Side-chain requirements for an antibody Fv directed at Aeropyrum SRP19

The target is the 19 kDa protein of the signal recognition particle from Aeropyrum, an RNA-binding component of the machinery that directs proteins to membranes.

Target sequence: MVFLREKEGPSGGSGRRIILWPAYFDSTLPRRLGRRVPRDMGVPSPKPEDVAEAARRAGFEAVVEESSYPRLWWRVRRRIVVLAPEDVSKTDIIKAVATELRKIAAARRKRS

Starting Fv: VH: EVQLVQSGAELKKPGESLKISCKASGYSFTSSTIVWVRQMPGEGLEWMGSIYPGKSAPRYSLSFEGRVTFSVDKSTTTAYLQWSSLKVSDSAIYYCARRDVKDYYKNYFDPWGQGTLVTVSS VL: DIVMTQSPSSLSASVGDRVTITCRASQSYTYLFNWYQQKPGKAPKVLIYAADTLQSGIPSRFSGSGSGSHFTLTISSLQPEDFATYYCQEFNYSPPQTFGQGTKVEIK

In silico complex, binder last:
Amino acid sequence: MVFLREKEGPSGGSGRRIILWPAYFDSTLPRRLGRRVPRDMGVPSPKPEDVAEAARRAGFEAVVEESSYPRLWWRVRRRIVVLAPEDVSKTDIIKAVATELRKIAAARRKRS
Amino acid sequence: EVQLVQSGAELKKPGESLKISCKASGYSFTSSTIVWVRQMPGEGLEWMGSIYPGKSAPRYSLSFEGRVTFSVDKSTTTAYLQWSSLKVSDSAIYYCARRDVKDYYKNYFDPWGQGTLVTVSS
Amino acid sequence: DIVMTQSPSSLSASVGDRVTITCRASQSYTYLFNWYQQKPGKAPKVLIYAADTLQSGIPSRFSGSGSGSHFTLTISSLQPEDFATYYCQEFNYSPPQTFGQGTKVEIK
């Protein structure tokens, strides 16, 4: 179920691989430990699978990949690889993923 | 006011080349993507591809790759659609449209140009 | 690749009727669905984006709904200016921007 398509399909343009770490969105972490969104735009301790799903909901192909995060190597070992076109910045991807990730978290709070 | 103004109707013969234009105004040309859409007579909308002016980076649908060329001129804020050798089957209305890249959930095409009718007949 | 199938292909209706148009995606990665209206000789214009959000300036009789691969456009009380062709679109950043084949709404 985990696969990534690169630059294939109907487009003749380039795609690029964008790396996202769950720490980017973690409302329990200070920015010095890797958070890249405001705390109110994050979720507590987000799972890599949920970050990948958030990226998919935002319109991107995304997979979870095993790797060490340099600043939190002892805590976070998985990252998300997102395939993005040239017209979308990493900052915009982070914002879109944060938005969808909060929706996933909110849906979980409503399940008993 | 954000506008896309397309060049006028074209009457061509098979085998001729053609380059049609889409002039953008009212926004930062490099901050949005230009898309091209074909509409065959009496038929629906067909996405041909897009070009991002910030990087001059075209993307084509499989149906159009190798058959058309997209380009931009940043100094005139104009996008171009070009054929090297027209066929009768290229007779259609061609639209350009803008897709904003800032908000992912506002990914719709707006505005659209008025369309350019291309008629190719022997 | 994604195939968007609209239903019905055409319909006849009277002013004041409630009209529902359905769009089904064969596969979807995004849930980013848009609805457009096109009148003869005119460029399309967007009515609904993100499945259910009404575009600024569009009358409230238009609404969108749906989730997963199934989406609907509803016109609660058809007006004379609503006789047009309607297209759904699934947007994503990887495969092509796929339109449904269109639904023509005609005067009964």

The site comprises helical residues R56–A58, D92, A96, T99, E100 and K103, loop residues G13, G59–E61 and P85–V88, and strand residues R16 and L83. Target residues carry no prefix, while H: and L: mark the antibody's heavy and light chains, each numbered sequentially. All structures and outcomes here come from computation, not experiment.

In the starting model, H:T33, H:Y52, H:R99 and H:V101 surround D87, H:Y104 lies against the helical surface, and L:Y93 covers G59, F60, P85 and V88. Each mutant is compared with the baseline, the best design up to that point.

1. H:R59K+H:R99I+L:T30S+L:Y93W is predicted to be severely damaging, and the complex cannot be modelled reliably. Isoleucine cannot reproduce the salt bridge from H:R99 to D87, and tryptophan may be too bulky for the site of L:Y93. Either could be responsible, although none of the changes is isolated.

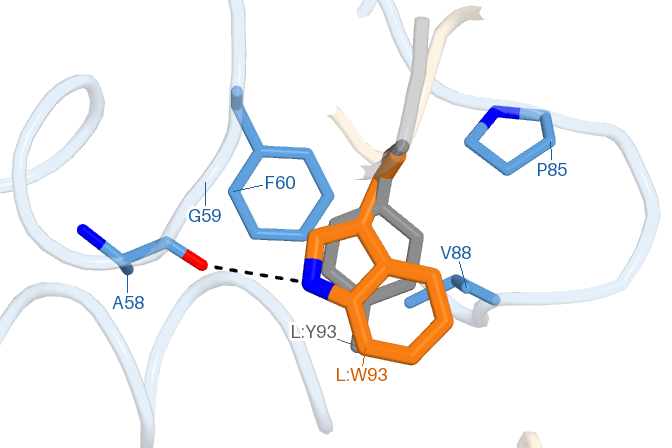
L:Y93W beside target G59, F60, P85 and V88, with the old side chain gray, the new one orange and target residues blue. Dashes in these pictures mark polar contacts in a single prediction; only those that persist from model to model count as bonds in the text.

2. H:P58L+L:Y29S+L:Y31G+L:S94E scores far below the baseline, again without a dependable binding geometry. Originally, H:P58 forms a backbone hydrogen bond with G13, L:Y31 rests against R57, and L:S94 touches E61. A glutamate beside E61 could be repelled, but the loss of aromatic side chains from CDR-L1 may also contribute.

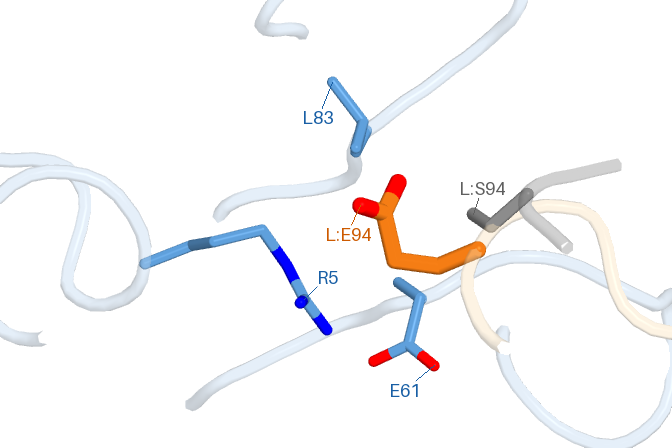
L:S94E with target R5, E61 and L83.

3. L:Y29V alone gives a much lower predicted affinity and leaves the placement of the Fv uncertain. The tyrosine only grazes R56 and R57, so its contacts do not explain the loss. The β-branched valine may disturb the conformation of CDR-L1.

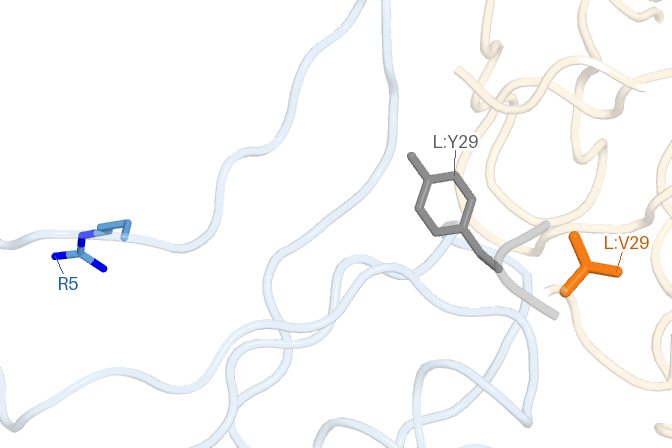
L:Y29V with target R5.

4. L:P95S is predicted to be strongly advantageous and is carried forward. Neither residue makes a persistent target contact, but neighbouring L:S94 gains hydrogen bonds to the backbones of E61 and L83, and L:L32 reaches G59. Removing the proline ring plausibly frees CDR-L3 to fit the target more closely.

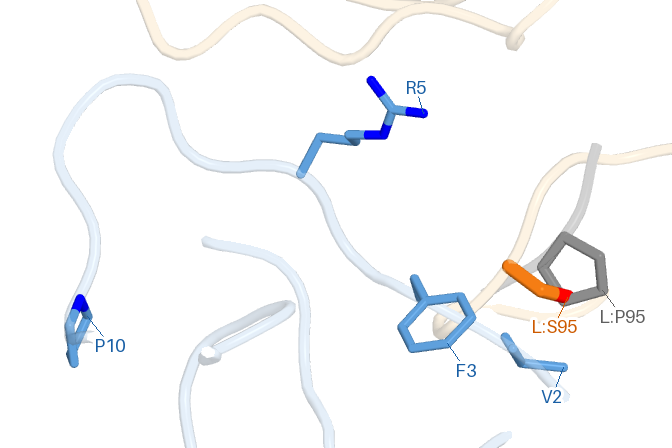
L:P95S with target V2, F3, R5 and P10.

5. H:Y104F+L:Y29G+L:Y31Q+L:Y93F scores below the new baseline. L:F93 preserves the tyrosine's contacts, whereas L:Q31 retains little contact with R57 and position L:29 remains peripheral. H:F104, lacking a hydroxyl, loses the hydrogen bond to E100 and moves toward F60, V88 and D92. H:Y105 now bonds to E100 instead, but the displacement of H:104 remains a possible cause of the decline.

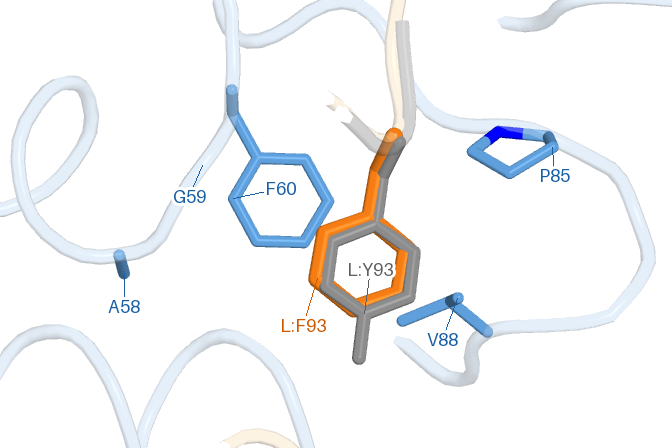
L:Y93F with target A58, G59, F60, P85 and V88.

6. H:Y52F is predicted to be tolerated, with essentially no difference from the baseline, and is not retained. Although the Fv shifts, phenylalanine lies against E86 and D87 as tyrosine does. The hydroxyl therefore appears dispensable.

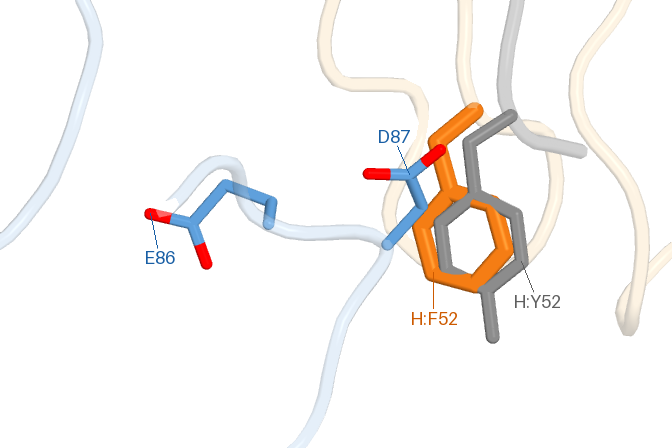
H:Y52F with target E86 and D87.

7. For H:Y52R+L:Y31R, predicted affinity is far lower. L:R31 forms a salt bridge with E53 and a backbone hydrogen bond with R56, but also brings its charge close to that arginine. H:R52 scarcely reaches D87, and the repositioned Fv loses the hydrogen bond from H:T33 to D87 and the contacts of H:K55 and H:A57 with E86. The new interactions apparently cannot compensate for a loosened hold on this acidic loop.

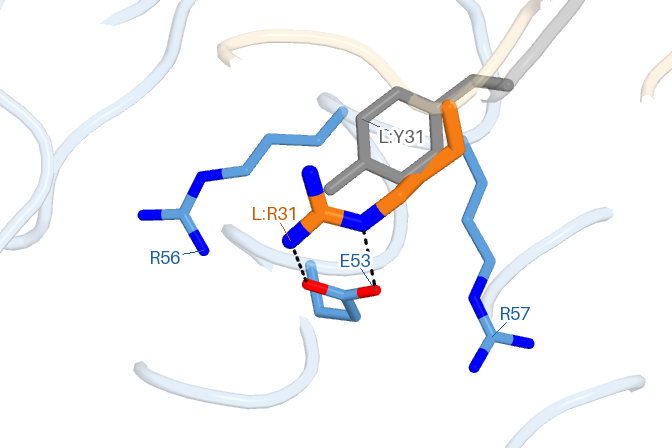
L:Y31R with target E53, R56 and R57.

8. H:Y105L+L:Y31N scores above the baseline and replaces it. L:N31 gives up the tyrosine's contact with R57, and neither residue at H:105 engages the target consistently. Elsewhere, H:K102 gains a salt bridge with D92, while L:S94 releases L83, L:L32 leaves G59, and H:K55 approaches the like-charged R16. The benefit seems indirect, perhaps arising through D92, and cannot be assigned to either change.

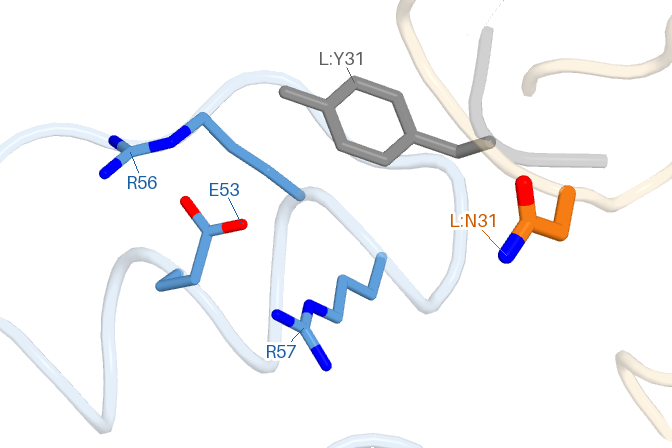
L:Y31N with target E53, R56 and R57.

9. H:Y104P is predicted to be damaging. Like the earlier phenylalanine, proline contacts F60, V88, D92 and A96 and cannot hydrogen-bond to E100. H:L105 moves onto A58, A96 and T99, but the salt bridge from H:K102 to D92 disappears. Together, these substitutions suggest that the tyrosine's reach and hydroxyl help position CDR-H3.

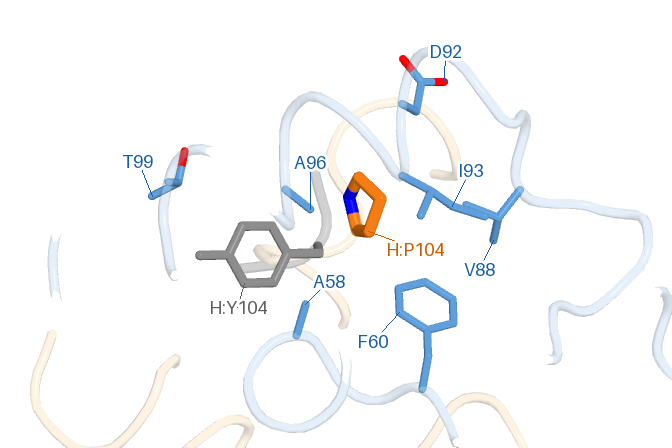
H:Y104P with target A58, F60, V88, D92, A96 and T99.

10. With H:Y52N+H:R59F, predicted affinity is lower. H:N52 hydrogen-bonds to D87 but no longer covers E86, and position H:59 exchanges contact with P10 for G9. As the Fv shifts, H:A57 also leaves E86, and H:Y60 loses a backbone hydrogen bond to S11. A ring at H:52 may suit this loop better than a small polar group, though the effect of H:R59F cannot be separated.

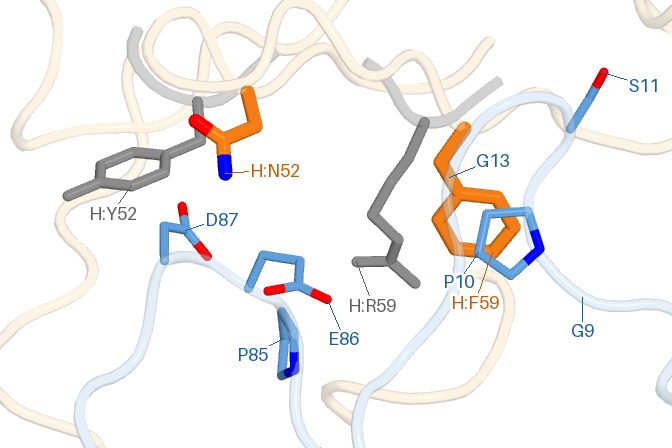
H:Y52N+H:R59F with target G9, P10, S11, E86 and D87.

11. H:N107Q+L:T30S+L:Q55E+L:S95R is predicted to be advantageous, and all four changes enter the baseline. L:S30 keeps the threonine's contact with R57, while positions H:107 and L:55 make no lasting target contact. Whereas L:S95 only brushes K7 and P10, L:R95 lies against E61 and forms a salt bridge with it. L:N92 gains a hydrogen bond to the G59 backbone, L:S94 regains its bond to L83, and L:Y29 meets R56. The new charge pair is a plausible contributor, but this combination does not isolate it.

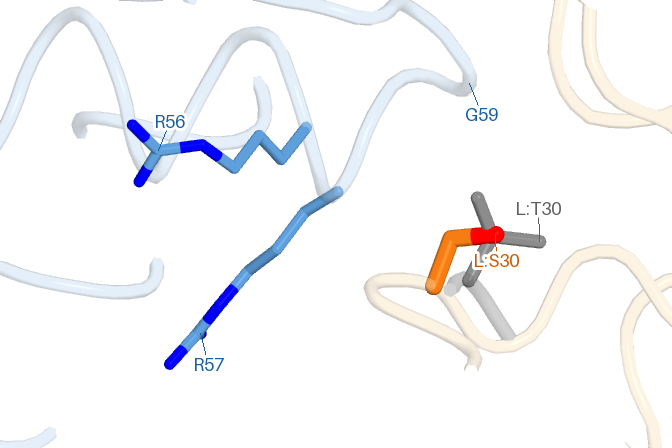
L:T30S with target R56, R57 and G59.

12. L:Y29Q+L:S94L falls far below the baseline. Glutamine maintains contact with R56, but leucine cannot form the serine's hydrogen bonds to the E61 and L83 backbones and settles against L83, A84 and P85. The Fv shifts, separating L:N92 from G59 and H:R59 from P85. Loss of the small hydroxyl side chain is a likely cause, although the earlier sensitivity of L:Y29 leaves room for both changes to matter.

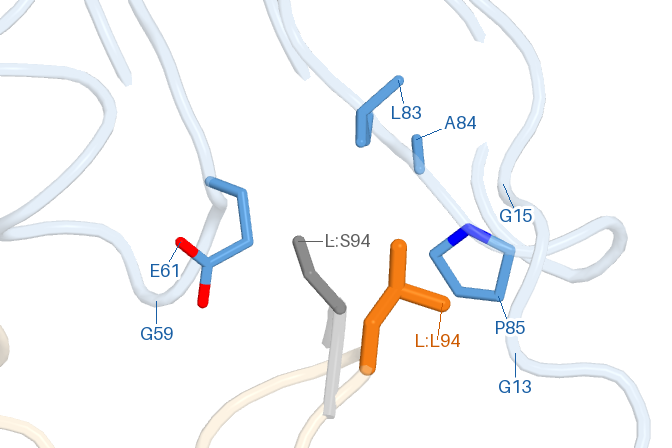
L:S94L with target E61, L83, A84 and P85.

13. L:R95L lowers predicted affinity. Leucine still touches E61 but cannot form the salt bridge, and the bond from L:N92 to G59 is lost. Added heavy-chain contacts with P10 and S11 do not make up the difference. This single change supports a role for the arginine's charge beyond its bulk.

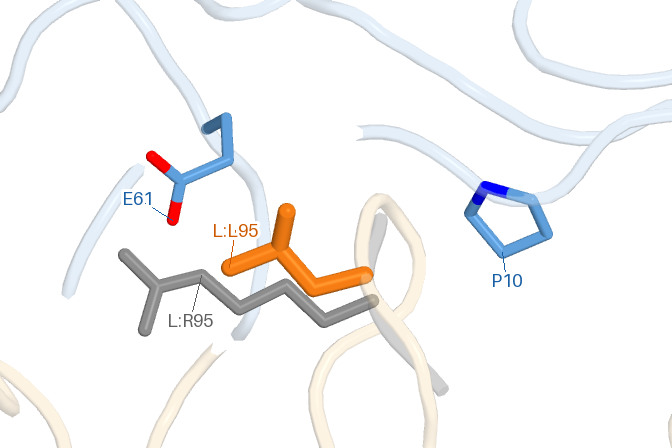
L:R95L with target P10 and E61.

14. L:R95P is predicted to be severely damaging. The restored proline makes no sustained target contact, and L:N92, L:S94 and L:S30 lose interactions with G59, E61 and R57, respectively, although L:N31 gains hydrogen bonds to R57 and E100. The penalty exceeds that of leucine, consistent with proline both removing the charge and constraining CDR-L3.

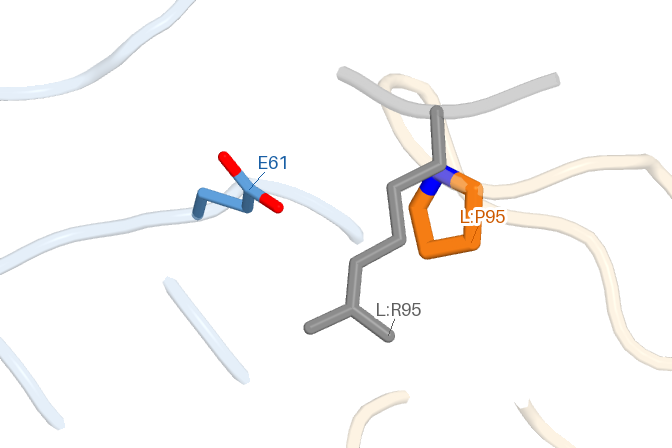
L:R95P with target E61.

The best design overall is mutant 11, which scores far above the starting Fv and has a confidently modelled interface. Relative to the start, it carries H:Y105L+H:N107Q+L:T30S+L:Y31N+L:Q55E+L:P95R.

Final Fv: VH: EVQLVQSGAELKKPGESLKISCKASGYSFTSSTIVWVRQMPGEGLEWMGSIYPGKSAPRYSLSFEGRVTFSVDKSTTTAYLQWSSLKVSDSAIYYCARRDVKDYLKQYFDPWGQGTLVTVSS VL: DIVMTQSPSSLSASVGDRVTITCRASQSYSNLFNWYQQKPGKAPKVLIYAADTLESGIPSRFSGSGSGSHFTLTISSLQPEDFATYYCQEFNYSRPQTFGQGTKVEIK

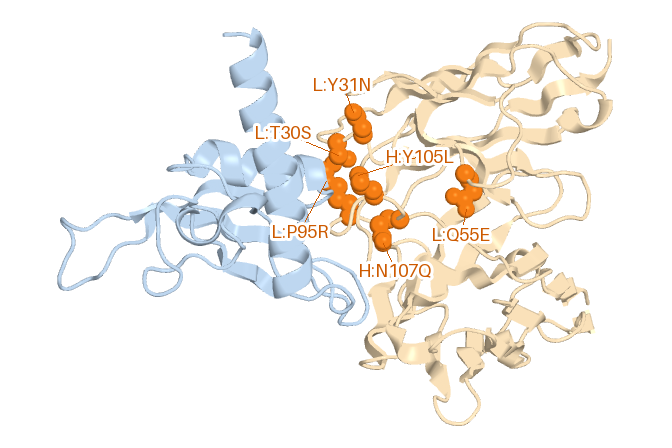
The whole final complex, with the target pale blue, the Fv pale orange and side chains that differ from the start shown as orange spheres.

The predictions favor a binder that pairs the target's acidic side chains with basic residues while fitting closely against its exposed backbone. In CDR-L3, this means arginine at L:95 for E61, a small hydrogen-bonding serine at L:94, asparagine at L:92 for the G59 backbone, and a tyrosine-sized ring at L:93 over F60, P85 and V88. On the heavy chain, the models favor tyrosine at H:104 to reach E100 and either tyrosine or phenylalanine at H:52 against E86 and D87. H:T33 and H:R99 engage D87, H:K55 pairs with E86, and H:K102 pairs with D92, although none is tested individually.

The clearest predicted liabilities are proline at L:95 or H:104 and valine in place of L:Y29. Evidence from combined changes also argues against leucine or glutamate at L:94, and against added charge pairs that come at the cost of the hold on E86 and D87.